Designing a minibinder for the phage XkdN-like protein

The target is the phage XkdN-like protein, or possibly one domain of it.

Target sequence: MTASVSDFLLENVESPVKHEQVKFKRFKSPFEIKSLNMKEISSLRKEATRRVLNKKTHQYENDTDQDKFSGLVMERAVVSPSLNNEELQKSYGCIADPSGLLQTMLTAGEYSELSDRVMEICGLNDDSDDAEVLKDEAKN

Starting binder: GEEISFSLLEKFPQYNNIREIVRDPELRKAFFEWLRENGLELPEDMSRSSVMNLVFDFAMYLYDTYEEERARRQ

A model of the two together, with the target as the first chain:
């Protein structure tokens, strides 16, 4: 008997969402981040992407604005503090600008650390050699 | 090359990590089949970013295909 589809219904599976706290010395409370599922990531990537024709290879390639994509992921992944909180936004002068708020709150090093942690729990980080491994295998 | 089986499609949501497409031999094989089916290549001078965008495109294809097949089997 094959696995029942009911084993995969939302009500019958544990939450896939991972949570992590990231503590920075300057803040009394840690930041809290969550993982995003593939549907959320796909939606954010599509928002940051356009297709272009590579004239050398005659292939369409996705032209993803990595800064825009990263910013969208950070906005969705940071659950504490709430970047949509009006009092917080006013405190930093970043009204209705969650991405700008986060970048204003954190030093460059803090932002980089938080981003690394977000990408890791979302499964978006890759090995530096992955692309070369794939290109080498394609030749065989 | 073979079309992607439902058992292989089920593996991808369990990983929830695009890095596993490079590391899992079955997913990697399916990626190359998908490239071939779509007339795509990985030339030597393709940038790391462009290669990984293709991996991401394949991941989205897997997710969409899994959702369609799961719905069909209900």

All structures and effects on binding described here come from calculation, not experiment.

Q: The starting binder is our reference. What does V22->I/R28->K/P43->K do to it in round 1?

A: Predicted binding is reduced, and the variant has no reliable placement on the target. In the reference, V22 in helix 2 rests against target D130, V133 and L134, while R28 in helix 3 lies on L134 and forms a salt bridge with E137. Loop residue P43 only grazes the target. No single swap can be blamed.

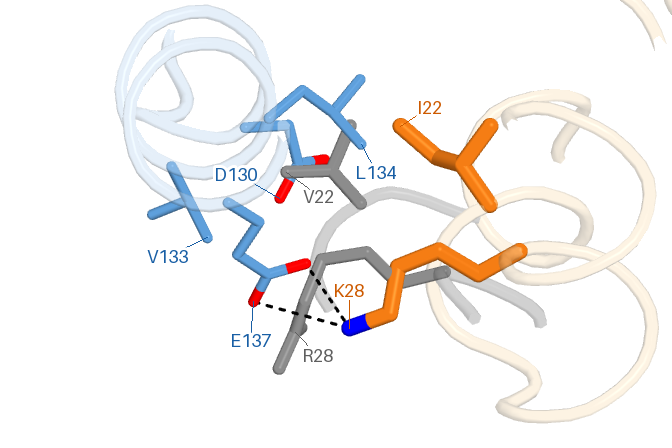
R28->K and V22->I near target D130, V133, L134 and E137, with old side chains gray, new ones orange and target residues blue. These views use one predicted model apiece and draw its polar contacts as dashes; the text counts only contacts that most of the models share.

Q: How does L42->V/S50->H/R70->Q fare in round 2?

A: It is a poorer predicted binder, again with an uncertain pose. The reference's loop residue L42 contacts target L134 and A138. In helix 4, S50 hydrogen-bonds to target E61 and R70 has no lasting partner. Disturbing either contact could matter, but the effects cannot be separated.

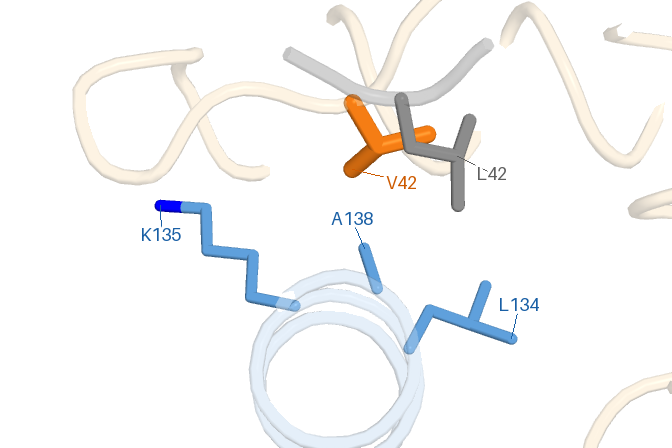
L42->V beside target L134, K135 and A138.

Q: Round 3 brings R28->K/P43->K/F56->L. What happens?

A: Predicted affinity increases greatly, and this becomes the reference. K28 preserves the salt bridge to target E137, and K43 hardly reaches the target. In helix 4, F56 lay against target I41, R45 and L124; L56 exchanges I41 for F69. The binder shifts, its Y15 gaining side-chain contact and a backbone hydrogen bond with target M38, and its R19 bonding to target N125. The smaller leucine may allow better seating, though that swap is not tested alone.

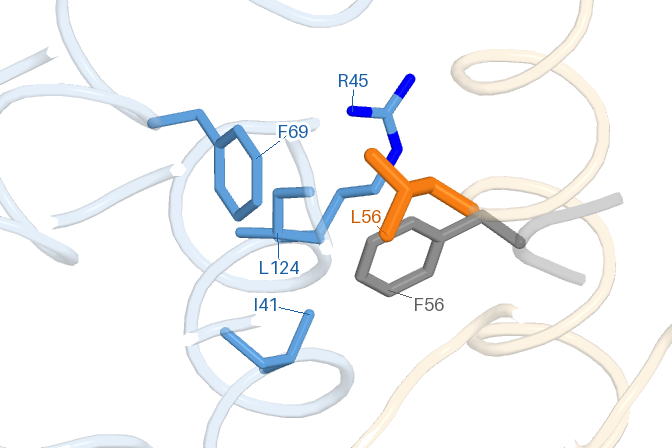
F56->L among target I41, R45, F69 and L124.

Q: What about M46->D/N53->H in round 4?

A: The calculation strongly disfavors it and finds no dependable pose. In the reference, the backbone of loop residue M46 hydrogen-bonds to target K135, and N53 in helix 4 bonds to the backbone of target R45. Aspartate might reshape the loop, or the bulkier histidine might not fit.

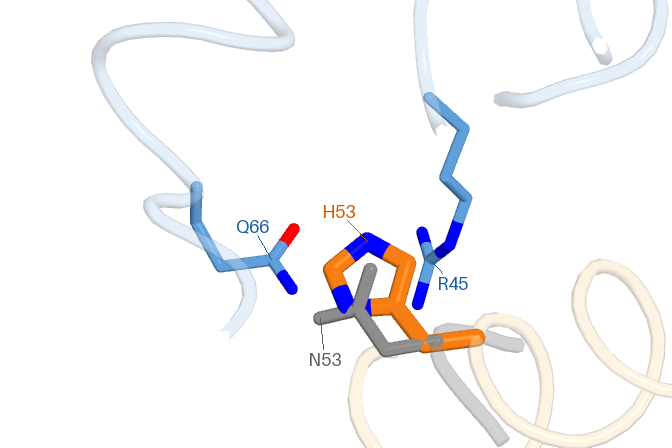
N53->H near target R45 and Q66.

Q: Round 5 introduces aromatic side chains with N16->F/F32->Y/L56->Y. What follows?

A: Predicted binding is sharply reduced. Loop position 16 moves from target P16 to M38, G123 and L124. Y32 in helix 3 keeps its packing and adds hydrogen bonds to target E137 and the L134 backbone. Y56 bonds to the target's L124 backbone but loses leucine's packing against F69 and L124, and binder Y15 and I18 let go of target M38. The new bonds apparently cannot repay the lost packing.

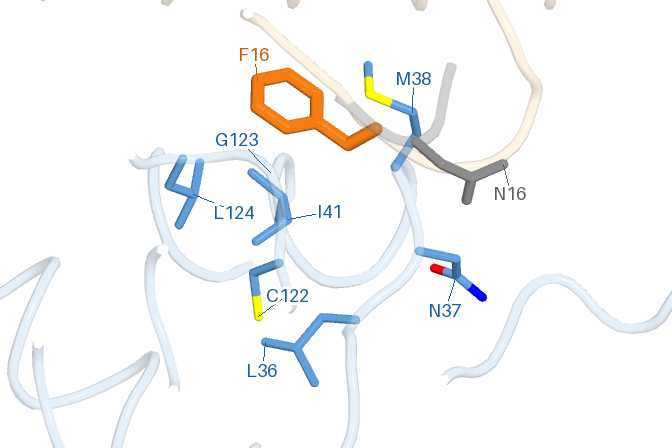
N16->F with target L36, N37, M38, I41, C122, G123 and L124.

Q: What does S49->R, in helix 4, do in round 6?

A: It is predicted to diminish binding. Arginine might suit the acidic target D126, but here it merely touches that residue, as serine did, without a salt bridge. Binder R19 also loses contacts with target S128 and the N125 backbone, which may account for the decline.

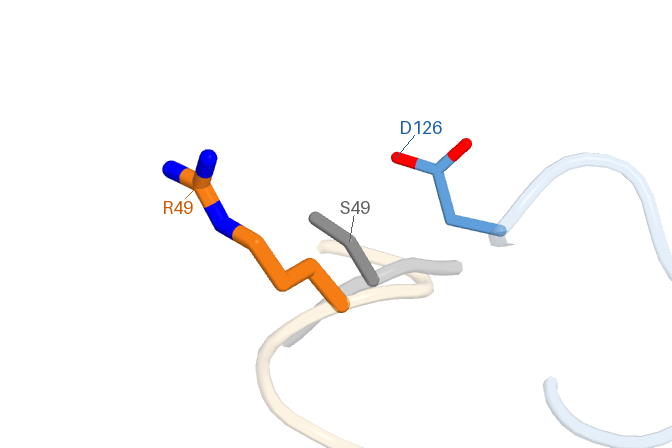
S49->R beside target D126.

Q: And F31->L, in helix 3, for round 7?

A: Predicted affinity decreases steeply. Both side chains touch target L134, so the local contacts explain little. Elsewhere, binder Y15 loses target M38 and binder R19 no longer rests on target S128. The ring may help support the binder's shape or its seating.

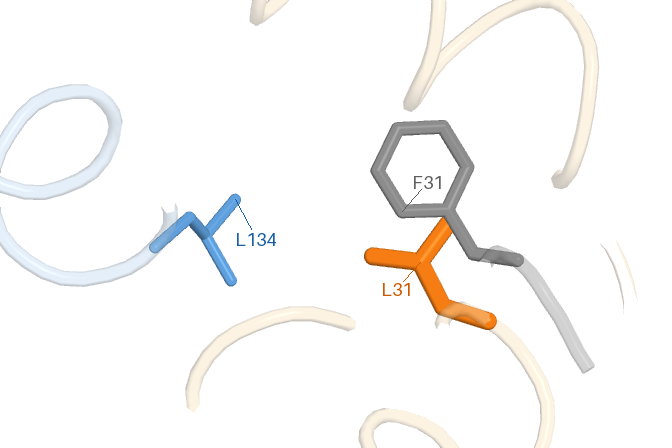
F31->L against target L134.

Q: Where does I18->F/R19->Q/R48->Y lead in round 8?

A: To a far poorer predicted binder, without a trustworthy pose. In the reference's helix 2, I18 contacts target M38 and L124, while R19 hydrogen-bonds to N125 and S128 and pairs with D130. R48 in helix 4 pairs with target E132. Removing both positive charges from this acidic stretch is a plausible cause, but so is crowding by F18.

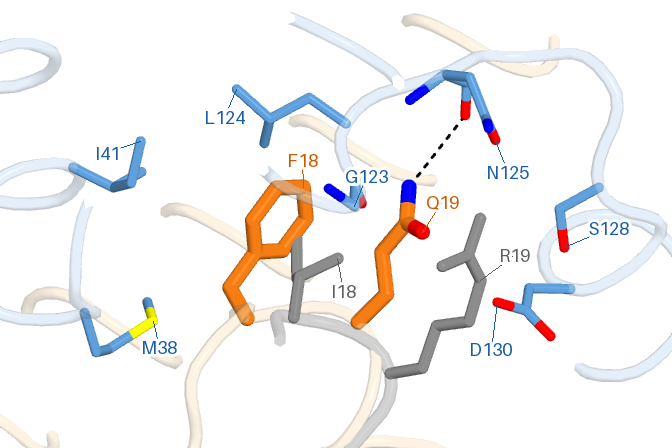
R19->Q and I18->F with target M38, I41, G123, L124, N125, S128 and D130.

Q: Round 9 reverses a charge in the loop with K43->E. Does it matter?

A: Predicted binding is reduced. Either residue only brushes target K135, so direct contact offers no explanation. Binder Y15 slips from target M38 toward P16 and N37, and binder R19 trades its hydrogen bond to target N125 for a salt bridge with D127. The effect seems indirect, perhaps through long-range repulsion from the target's many acidic residues.

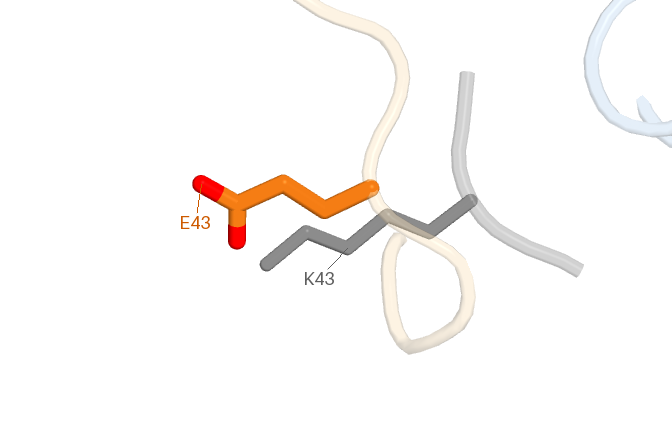
K43->E, with no target residue close enough to be drawn.

Q: What is the result of L56->D in round 10?

A: It is heavily disfavored by the calculation, with no convincing pose. Although aspartate could in principle pair with target R45, leucine also covers the nonpolar F69 and L124. Burying a charge there is probably costly.

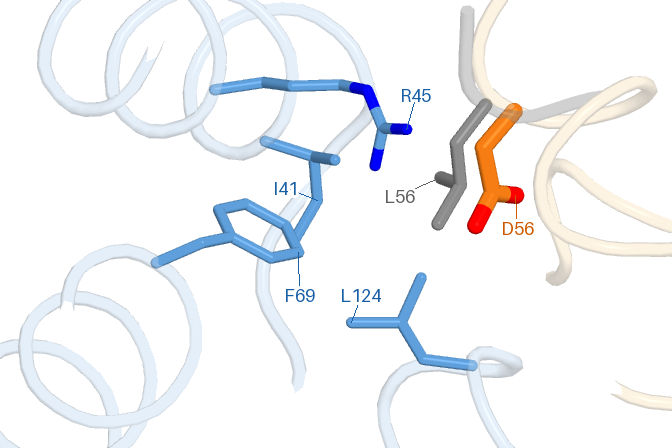
L56->D among target I41, R45, F69 and L124.

Q: Round 11 combines S49->R/Y63->L, both in helix 4. How do they do together?

A: The pair is predicted to boost binding and becomes the reference. R49 now forms a salt bridge with target D126. Where Y63 touched target K39 and S42, L63 sits on S42 and S43, and binder R48 gains a hydrogen bond to the target's S128 backbone. Since S49->R alone was disfavored, the gain seems to need L63, either by itself or in partnership with R49.

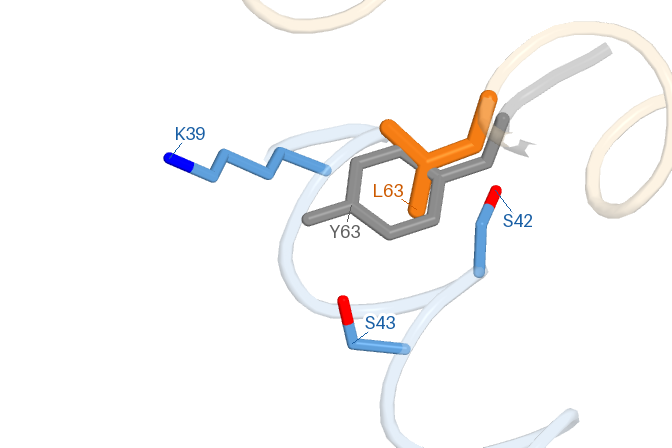
Y63->L near target K39, S42 and S43.

Q: What comes of I21->V, in helix 2, in round 12?

A: Predicted binding is essentially unchanged, so I21 stays. Valine contacts target M38, which isoleucine only skimmed. The backbone of binder A59 gains a hydrogen bond to target S42, while binder R70 approaches the similarly charged target K39. These changes may be minor or may cancel.

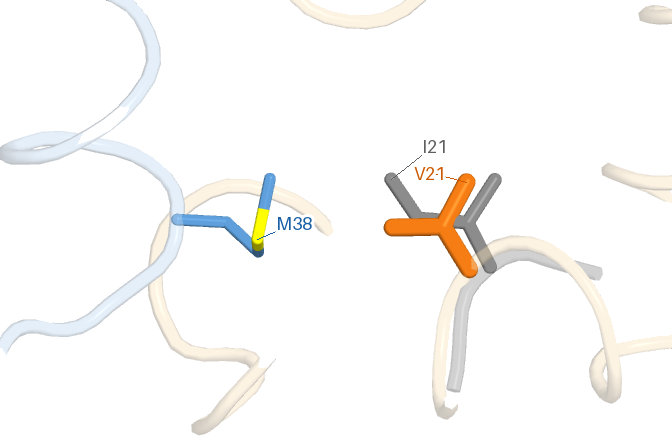
I21->V beside target M38.

Q: Round 13 shortens a side chain with L63->A. What is the effect?

A: Predicted affinity decreases. Alanine scarcely reaches target S42 and loses S43, and a backbone hydrogen bond from binder A59 to S42 does not compensate. Leucine seems large enough to cover this surface, where alanine falls short.

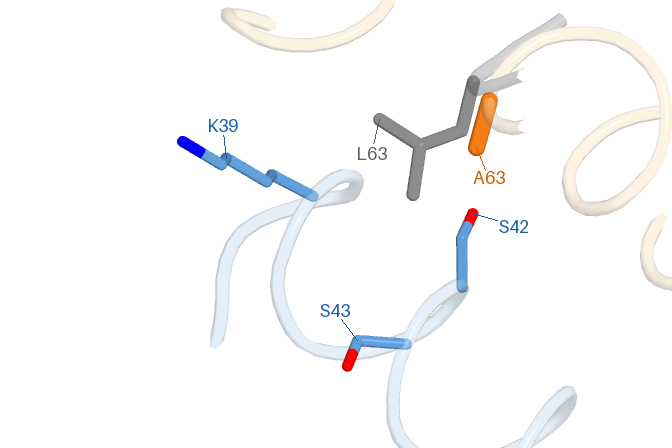
L63->A near target K39, S42 and S43.

Q: How does M52->Q, in helix 4, turn out in round 14?

A: Predicted binding is improved, giving a new reference. Methionine touched target A131; glutamine instead lies against target L124 and hydrogen-bonds to its backbone. An amide of similar reach can satisfy a polar group in this loop, which likely explains the gain, despite binder R48 losing its salt bridge to target D129 and binder V51 leaving L134.

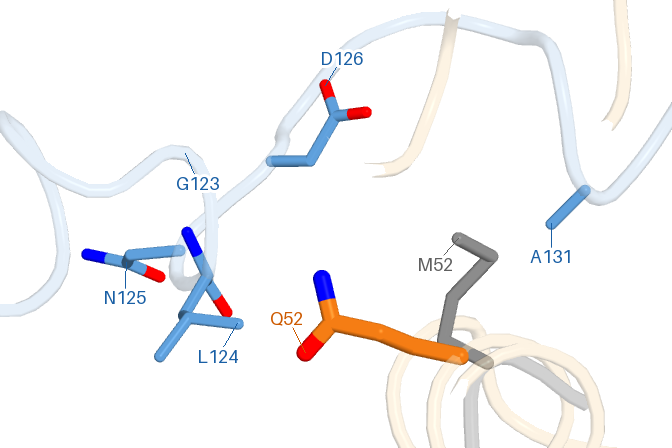
M52->Q with target G123, L124, N125, D126 and A131.

Q: Round 15 takes L42->V by itself. What does it do?

A: Predicted affinity holds about level, and L42 is retained. Leucine spans target L134, K135 and A138, whereas valine reaches only K135. Binder V51 regains L134, perhaps making up the difference. This hints that the other swaps drove the loss in round 2, although that reference was different.

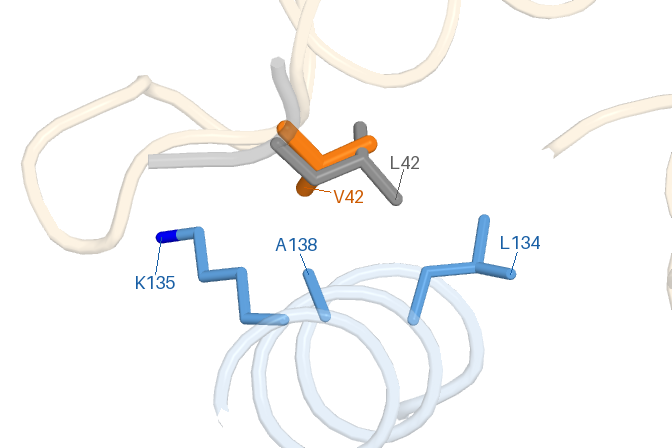
L42->V beside target L134, K135 and A138.

Q: What does R49->A/A59->M, in helix 4, bring in round 16?

A: It is predicted to diminish binding severely, leaving the pose unresolved. In the current reference R49 has no persistent target partner, and A59 lies at the edge of contact with target M38 and S42. Methionine may be too large for that gap, but losing the arginine's charge cannot be excluded.

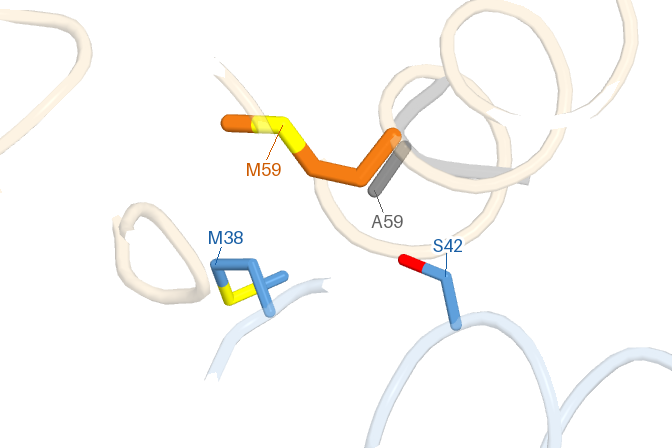
A59->M near target M38 and S42, with the variant overlaid on the reference pose.

The best design is that of round 14, carrying R28->K/P43->K/S49->R/M52->Q/F56->L/Y63->L. It is a far better predicted binder than the start, and its interface is modelled with confidence.

Final binder: GEEISFSLLEKFPQYNNIREIVRDPELKKAFFEWLRENGLELKEDMSRRSVQNLVLDFAMYLLDTYEEERARRQ

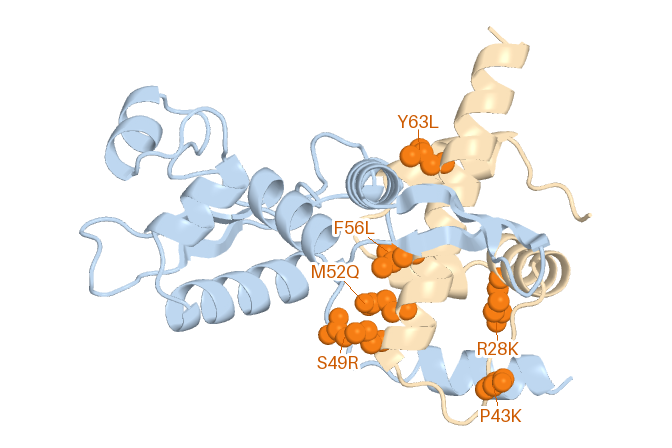
The final complex, with the target pale blue, the binder pale orange and side chains that differ from the start as orange spheres.

What does this target want? The predictions favor nonpolar cover at several sites: binder F12, Y15 and I18 on target M38; V22, F31, F32 and L42 around target L134; and L56 against target F69 and R45. The backbone bond from Y15 to M38 disappears in several disfavored variants. Position 31 does better with phenylalanine than leucine, and position 63 with leucine than alanine, while positions 21 and 42 tolerate valine. Glutamine at 52 suits the target's L124 backbone.

The favored design also matches charges. Binder R23, K28 and R48 pair with target D130, E137 and E132, and binder E44, D57 and D64 with target K139, R45 and K46, though these pairs are not tested singly.

The calculations argue against negative charge at binder positions 56 and 43. More tentatively, because the swaps come in groups, they discourage added aromatic bulk at 16, 18 or 56, a large residue at 59, and removing the arginines at 19 and 48. Extra contacts alone do not ensure better predicted binding, especially when the hold on target M38 is given up for them.